# Reading mutations in an antibody against a MarR regulator

The target is a MarR family transcriptional regulator from Streptomyces. The binder, an antibody Fv, faces a site made of helices and their neighboring loops.

Target sequence: MSQRPIGSPRPAEPAVAEMSELIELLEVVWERSRDTVSAPPVSSAQARVLFLVDGNGEMNLRELGRLLEAAPPSVTRLCDRLQAVGFLERHPGSDDRREVLLRLTPGGRAYLERLRASRQEALARAMAAMSPASRTALAAGLVGFCSAVTTPLRLPSQPPRTA

Starting binder: VH: QVQLVQSGAEVKKPGASVKVSCKASGYTFTDYEMNWVRQATGQGLEWMGYMYTRDGLTGYAQKFQGRVTMTRNTSISTAYMELSSLRSEDTAVYYCARELFPHAGSNDFAMAVWGQGTTVTVSS VL: QSVLTQPPSVSAAPGQKVTISCSGSSSNIGEFGVYWYQQLPGTAPKLLIYSDRFRPSGIPDRFSGSKSGTSATLGITGLQTGDEADYYCGTEDLSSNDLFVFGGGTKLTVL

Numbering is sequential along each chain. Binder residues are marked heavy or light, and all others belong to the target. The site includes D35, the loop from A39 to S43, helical residues from S44 to R48, the loop from E69 to A71, and a helical stretch from P73 to V85 carrying R77, D80 and R81.

Every structure and binding outcome here is a computed prediction, not a measurement. Each mutant is compared with its parent, the best design so far.

## Light R53L

Should light R53L bind the target worse than its parent?

Yes, it is predicted to bind worse. Light R53, in CDR-L2, forms a salt bridge with D35, which leucine cannot do. Losing that pairing may be the cause, but the mutant's pose is too uncertain to say. The starting design remains the parent.

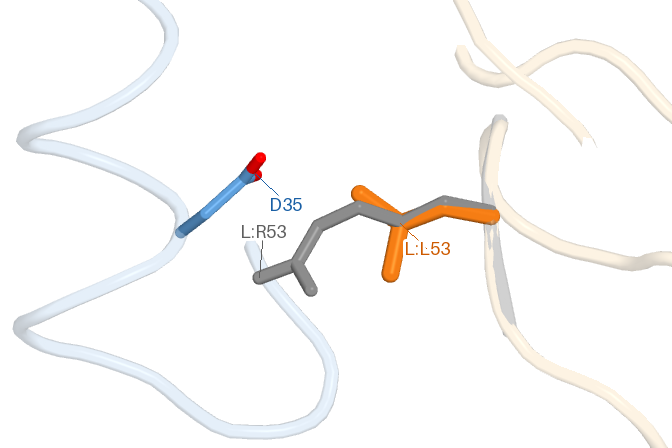
Light R53L near D35, with the mutant laid onto the parent's pose, the old side chain gray, the new one orange and the target residue blue. Each close-up shows one of several predicted models, with close polar atoms joined by dashes; the text counts only contacts that most of the models share.

## Heavy G105Y

What would you expect from heavy G105Y?

Expect much stronger binding. The CDR-H3 glycine only grazes R81 and V85, whereas tyrosine rests against P40 and hydrogen bonds to R81 through its backbone. Heavy F101 also reaches P40 and heavy H103 meets A84. Heavy E33 replaces light E92 as a partner of R81, and heavy D108 stops packing against R77. The ring plausibly fills space and settles the loop. This mutant becomes the parent.

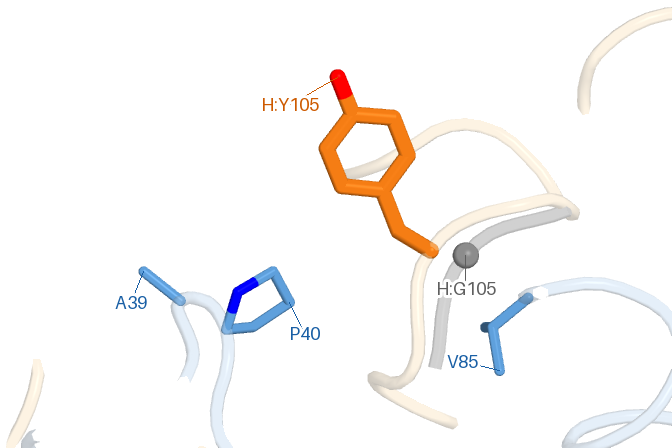
Heavy G105Y with A39, P40 and V85.

## Light E31S

Were the binder to carry light E31S, how would it fare?

Better than the parent, by prediction. Serine keeps this CDR-L1 position's backbone hydrogen bonds with S44 and A45, but gives up glutamate's salt bridge to R48 and side-chain bond to the A45 backbone. Heavy E33 and heavy S106 lose contacts too, so the contacts do not explain the gain. A small residue may simply fit better where the backbones meet. The mutation is carried forward.

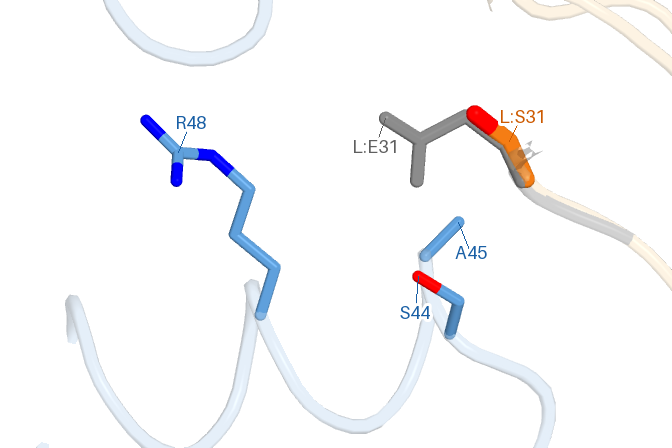
Light E31S with S44, A45 and R48.

## Light L99A

Does light L99A compromise binding?

Yes, predicted binding is severely compromised. Light L99, in CDR-L3, lies against both P73 and R77, while alanine reaches only R77. Heavy E33 also switches its salt bridge from R77 to R81. Leucine's nonpolar bulk seems to fill a space that a methyl group leaves open. The parent is kept.

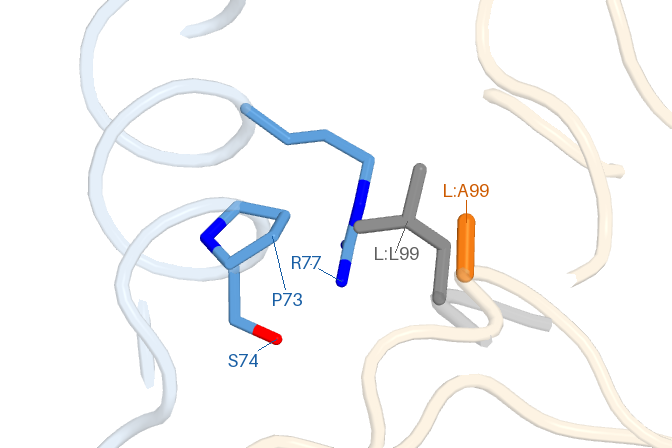
Light L99A with P73, S74 and R77.

## Heavy S106N

With heavy S106N, would the binder hold the target more firmly?

No, about as firmly as before in the model. In this parent, the CDR-H3 serine makes a backbone hydrogen bond to R81. Asparagine instead bonds to Q46 and the P41 backbone and touches V85. One neutral polar residue appears to stand in for another, and serine stays.

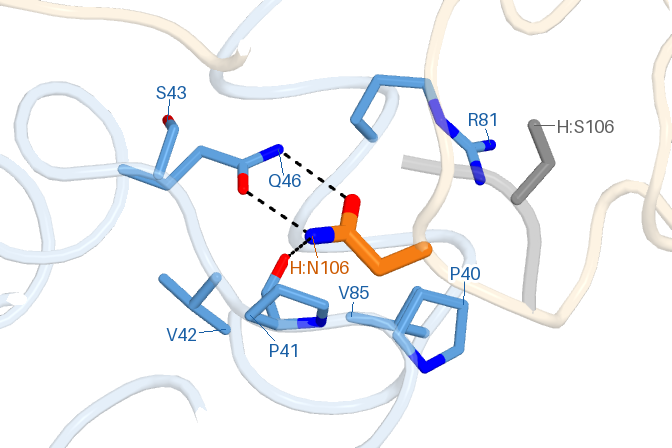
Heavy S106N with the P40 to S43 loop, Q46, R81 and V85.

## Light S31R

Does light S31R hurt or help binding?

It hurts greatly, according to the prediction. The backbone bonds with S44 and A45 survive, but arginine brings a positive charge close to R48. Among other shifts, heavy H103 loses a hydrogen bond to R81. Since serine also outranks glutamate, the position probably prefers a small residue, with repulsion an added cost for arginine. The parent stands.

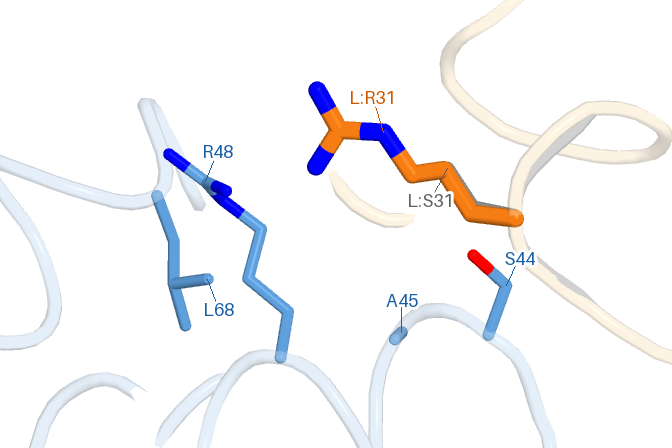
Light S31R with S44, A45, R48 and L68.

## Heavy L57K

Should heavy L57K bind worse than the parent?

No, it is predicted to bind better. The CDR-H2 leucine hardly reaches D80, whereas lysine forms a salt bridge with it. Heavy Y50 gains a hydrogen bond to R77 and heavy S106 bonds to the P40 and P41 backbone, although heavy F109 leaves R77. A long, positive side chain likely suits this acidic spot. This mutant is the new parent.

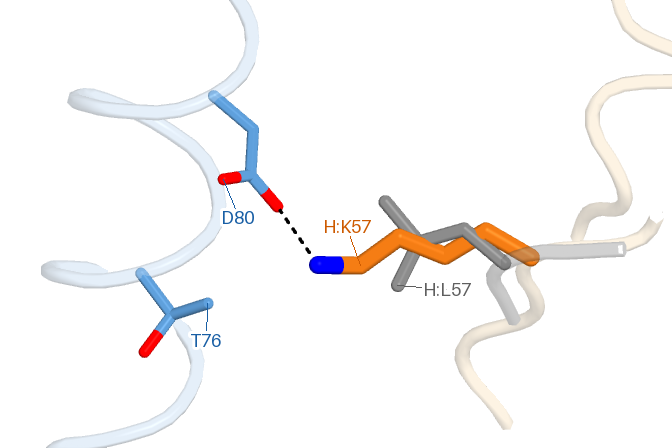
Heavy L57K with T76 and D80.

## Light L94D

What would you expect if light L94D were applied?

Expect weaker binding. Aspartate preserves this CDR-L3 position's contact with A70 and backbone bond with A71, and adds a salt bridge to R161. However, both it and light D93 lose their backbone hydrogen bonds to S74, and heavy Y50 loses its bond to R77. The new charge pair apparently cannot repay those losses. Leucine is retained.

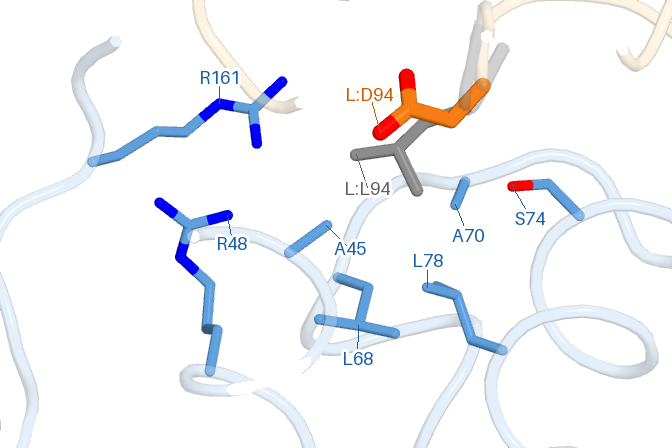
Light L94D with nearby residues including A70, S74 and R161.

## Heavy H103D

How would a binder carrying heavy H103D fare?

Worse than the parent, as modelled. Heavy H103, in CDR-H3, hydrogen bonds to R81 through both backbone and side chain. Aspartate merely brushes R81 and A84, despite its complementary charge. Heavy E33 and heavy E99 pick up salt bridges with R81, but these seem not to replace histidine's well-placed bonds. The mutation is dropped.

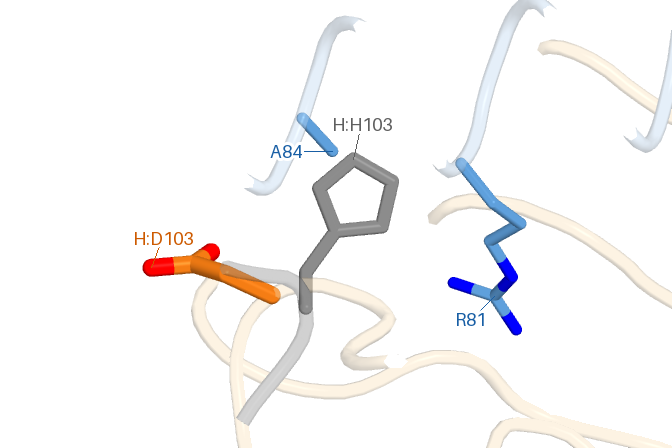
Heavy H103D with R81 and A84.

## Heavy S106D

Is binding compromised by heavy S106D?

Yes, and the predicted loss is large. In the current parent, heavy S106 bonds to the P40 and P41 backbone, sits against V42 and uses its own backbone to bond to Q46. Aspartate keeps no stable contact, and heavy F101, heavy H103 and heavy Y50 also lose interactions. Because the similarly sized asparagine is tolerated in an earlier parent, the likely problem is a negative side chain that cannot donate hydrogen bonds to backbone carbonyls. Serine stays.

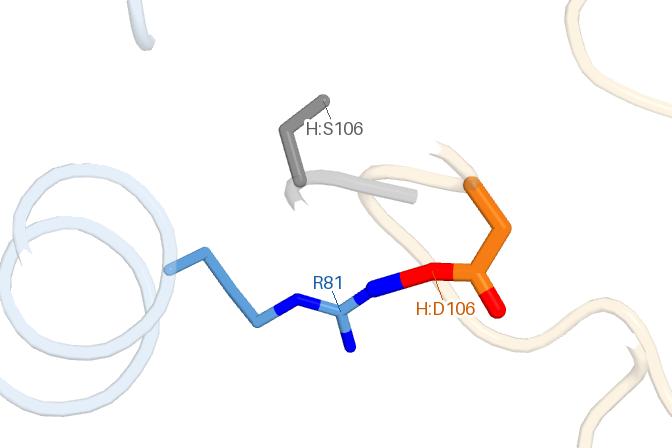
Heavy S106D near R81, with the parent laid onto the mutant's pose.

## Light G33E

Would light G33E give a firmer hold on the target?

No, the computed hold is less firm. The CDR-L1 glycine scarcely meets S43, while glutamate packs against it. Farther away, R81 gains heavy-chain partners and heavy Y50 loses its hydrogen bond to R77. The contacts give no clear cause, though placing a charge at the interface without a partner may be costly. The parent is unchanged.

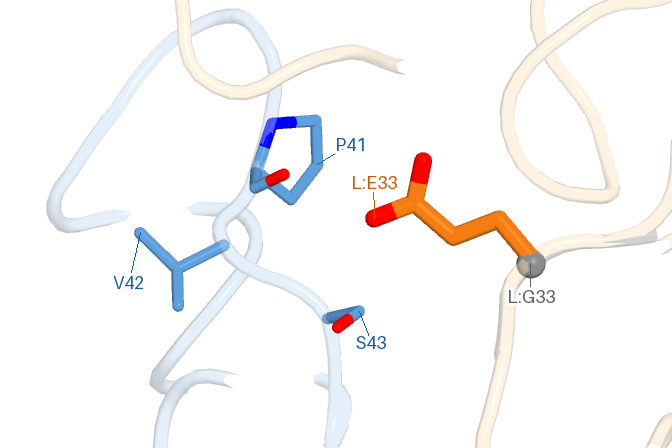
Light G33E with P41, V42 and S43.

## Light N97W

Does light N97W help or hurt?

Neither, in the prediction. The CDR-L3 asparagine touches P73, and tryptophan spreads across A71, P72 and P73. There appears to be room for a large ring, but the broader contact brings no clear benefit. Asparagine is kept.

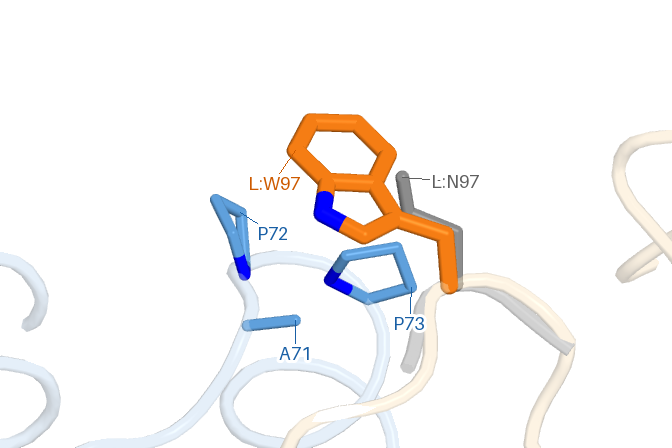
Light N97W with A71, P72 and P73.

## Light F54H

Should the light F54H mutant bind worse than its parent?

No, it is expected to bind about the same. Phenylalanine, in CDR-L2, lies against D35 and P41, whereas histidine hydrogen bonds to D35. Exchanging that packing for a polar bond looks like an even trade. The mutation is not carried forward.

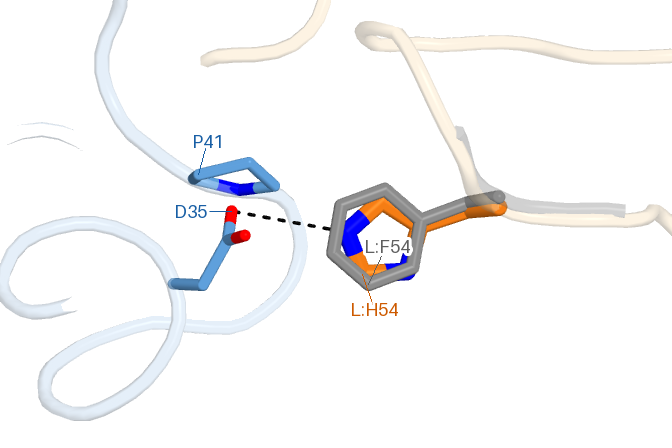
Light F54H with D35 and P41.

## Light D93L

What would you expect of light D93L?

Expect roughly unchanged binding. This CDR-L3 position bonds to S74 through its backbone, which leucine does as well as aspartate. That probably explains why such different side chains both fit. New hydrogen bonds from heavy N107 to R81 and from light S95 to the E69 backbone bring no evident advantage. The parent stands.

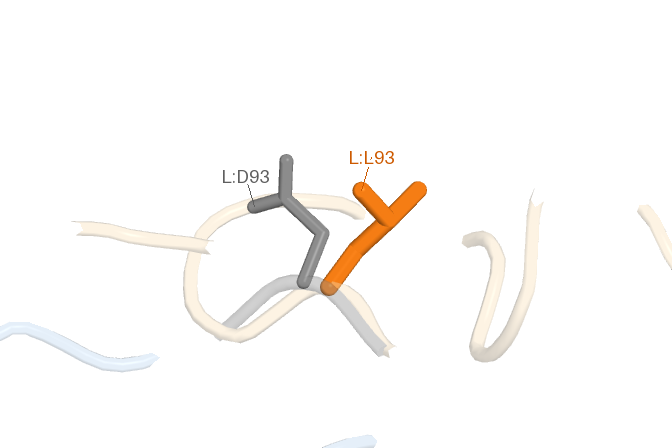
Light D93L, with no target residue near enough to be drawn.

## Heavy Y50L

Were the binder to carry heavy Y50L, how would it compare with the parent?

It is predicted to fare far worse. Heavy Y50, in CDR-H2, both packs against R77 and hydrogen bonds to it. Leucine keeps only the packing, and heavy S106 loses its bond to the P40 backbone. Heavy Y52 and heavy F109 gain contacts with R77 without rescuing the mutant. A flat ring with a hydroxyl plausibly suits arginine better than a branched aliphatic group. Tyrosine stays.

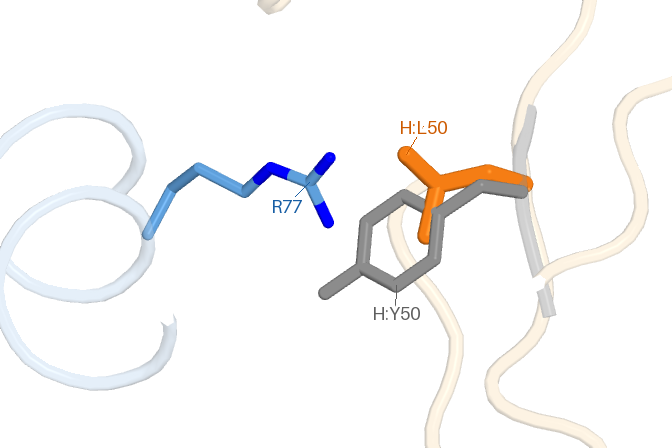
Heavy Y50L with R77.

## Heavy N107W

With heavy N107W, would the binder grip more firmly?

No, less firmly in the model. The CDR-H3 asparagine rests on P40. Tryptophan covers P40 and P41 and bonds to the P41 backbone, but neighboring heavy S106 loses its hydrogen bonds to both prolines, and heavy Y50 loses its bond to R77. The bulky ring may displace a better arrangement, despite new contacts at R81. The parent is kept.

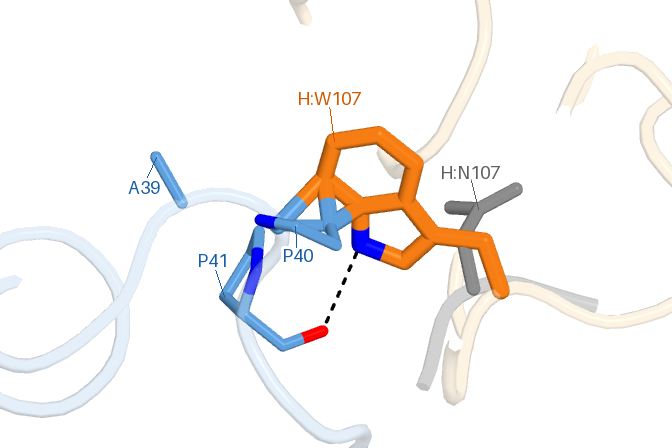
Heavy N107W with A39, P40 and P41.

## What this target wants from a binder

The best design carries heavy G105Y + light E31S + heavy L57K. It is predicted to bind far better than the start, and its interface is modelled with confidence.

Final binder: VH: QVQLVQSGAEVKKPGASVKVSCKASGYTFTDYEMNWVRQATGQGLEWMGYMYTRDGKTGYAQKFQGRVTMTRNTSISTAYMELSSLRSEDTAVYYCARELFPHAYSNDFAMAVWGQGTTVTVSS VL: QSVLTQPPSVSAAPGQKVTISCSGSSSNIGSFGVYWYQQLPGTAPKLLIYSDRFRPSGIPDRFSGSKSGTSATLGITGLQTGDEADYYCGTEDLSSNDLFVFGGGTKLTVL

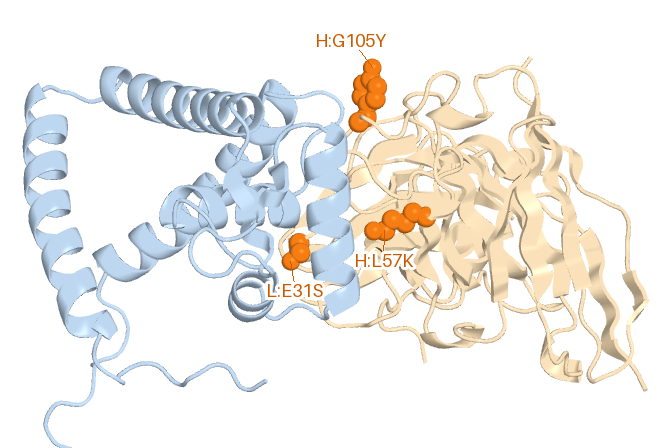
The whole final complex, with the target pale blue, the binder pale orange and side chains that differ from the start as orange spheres.

Along the helix bearing R77, the predictions favor tyrosine at heavy 50 against R77, leucine's bulk at light 99 across P73 and R77, lysine at heavy 57 opposite D80, and histidine at heavy 103 bonding to R81. Heavy E33 and heavy D108 supply salt bridges to this helix, though no mutant tests them directly.

Around P40 and P41, they favor tyrosine at heavy 105 and a compact, neutral hydrogen bond donor at heavy 106. Elsewhere they prefer a small serine at light 31, leucine at light 94 and, less certainly explained, arginine at light 53 facing D35. Light 54, 93 and 97 each tolerate the replacement tried.

The predictions argue against arginine near R48, tryptophan at heavy 107, and the acidic residues tried at heavy 103 and 106 and light 31, 33 and 94. Although the site is rich in arginine, an added negative charge or a broader contact is not enough to improve predicted binding.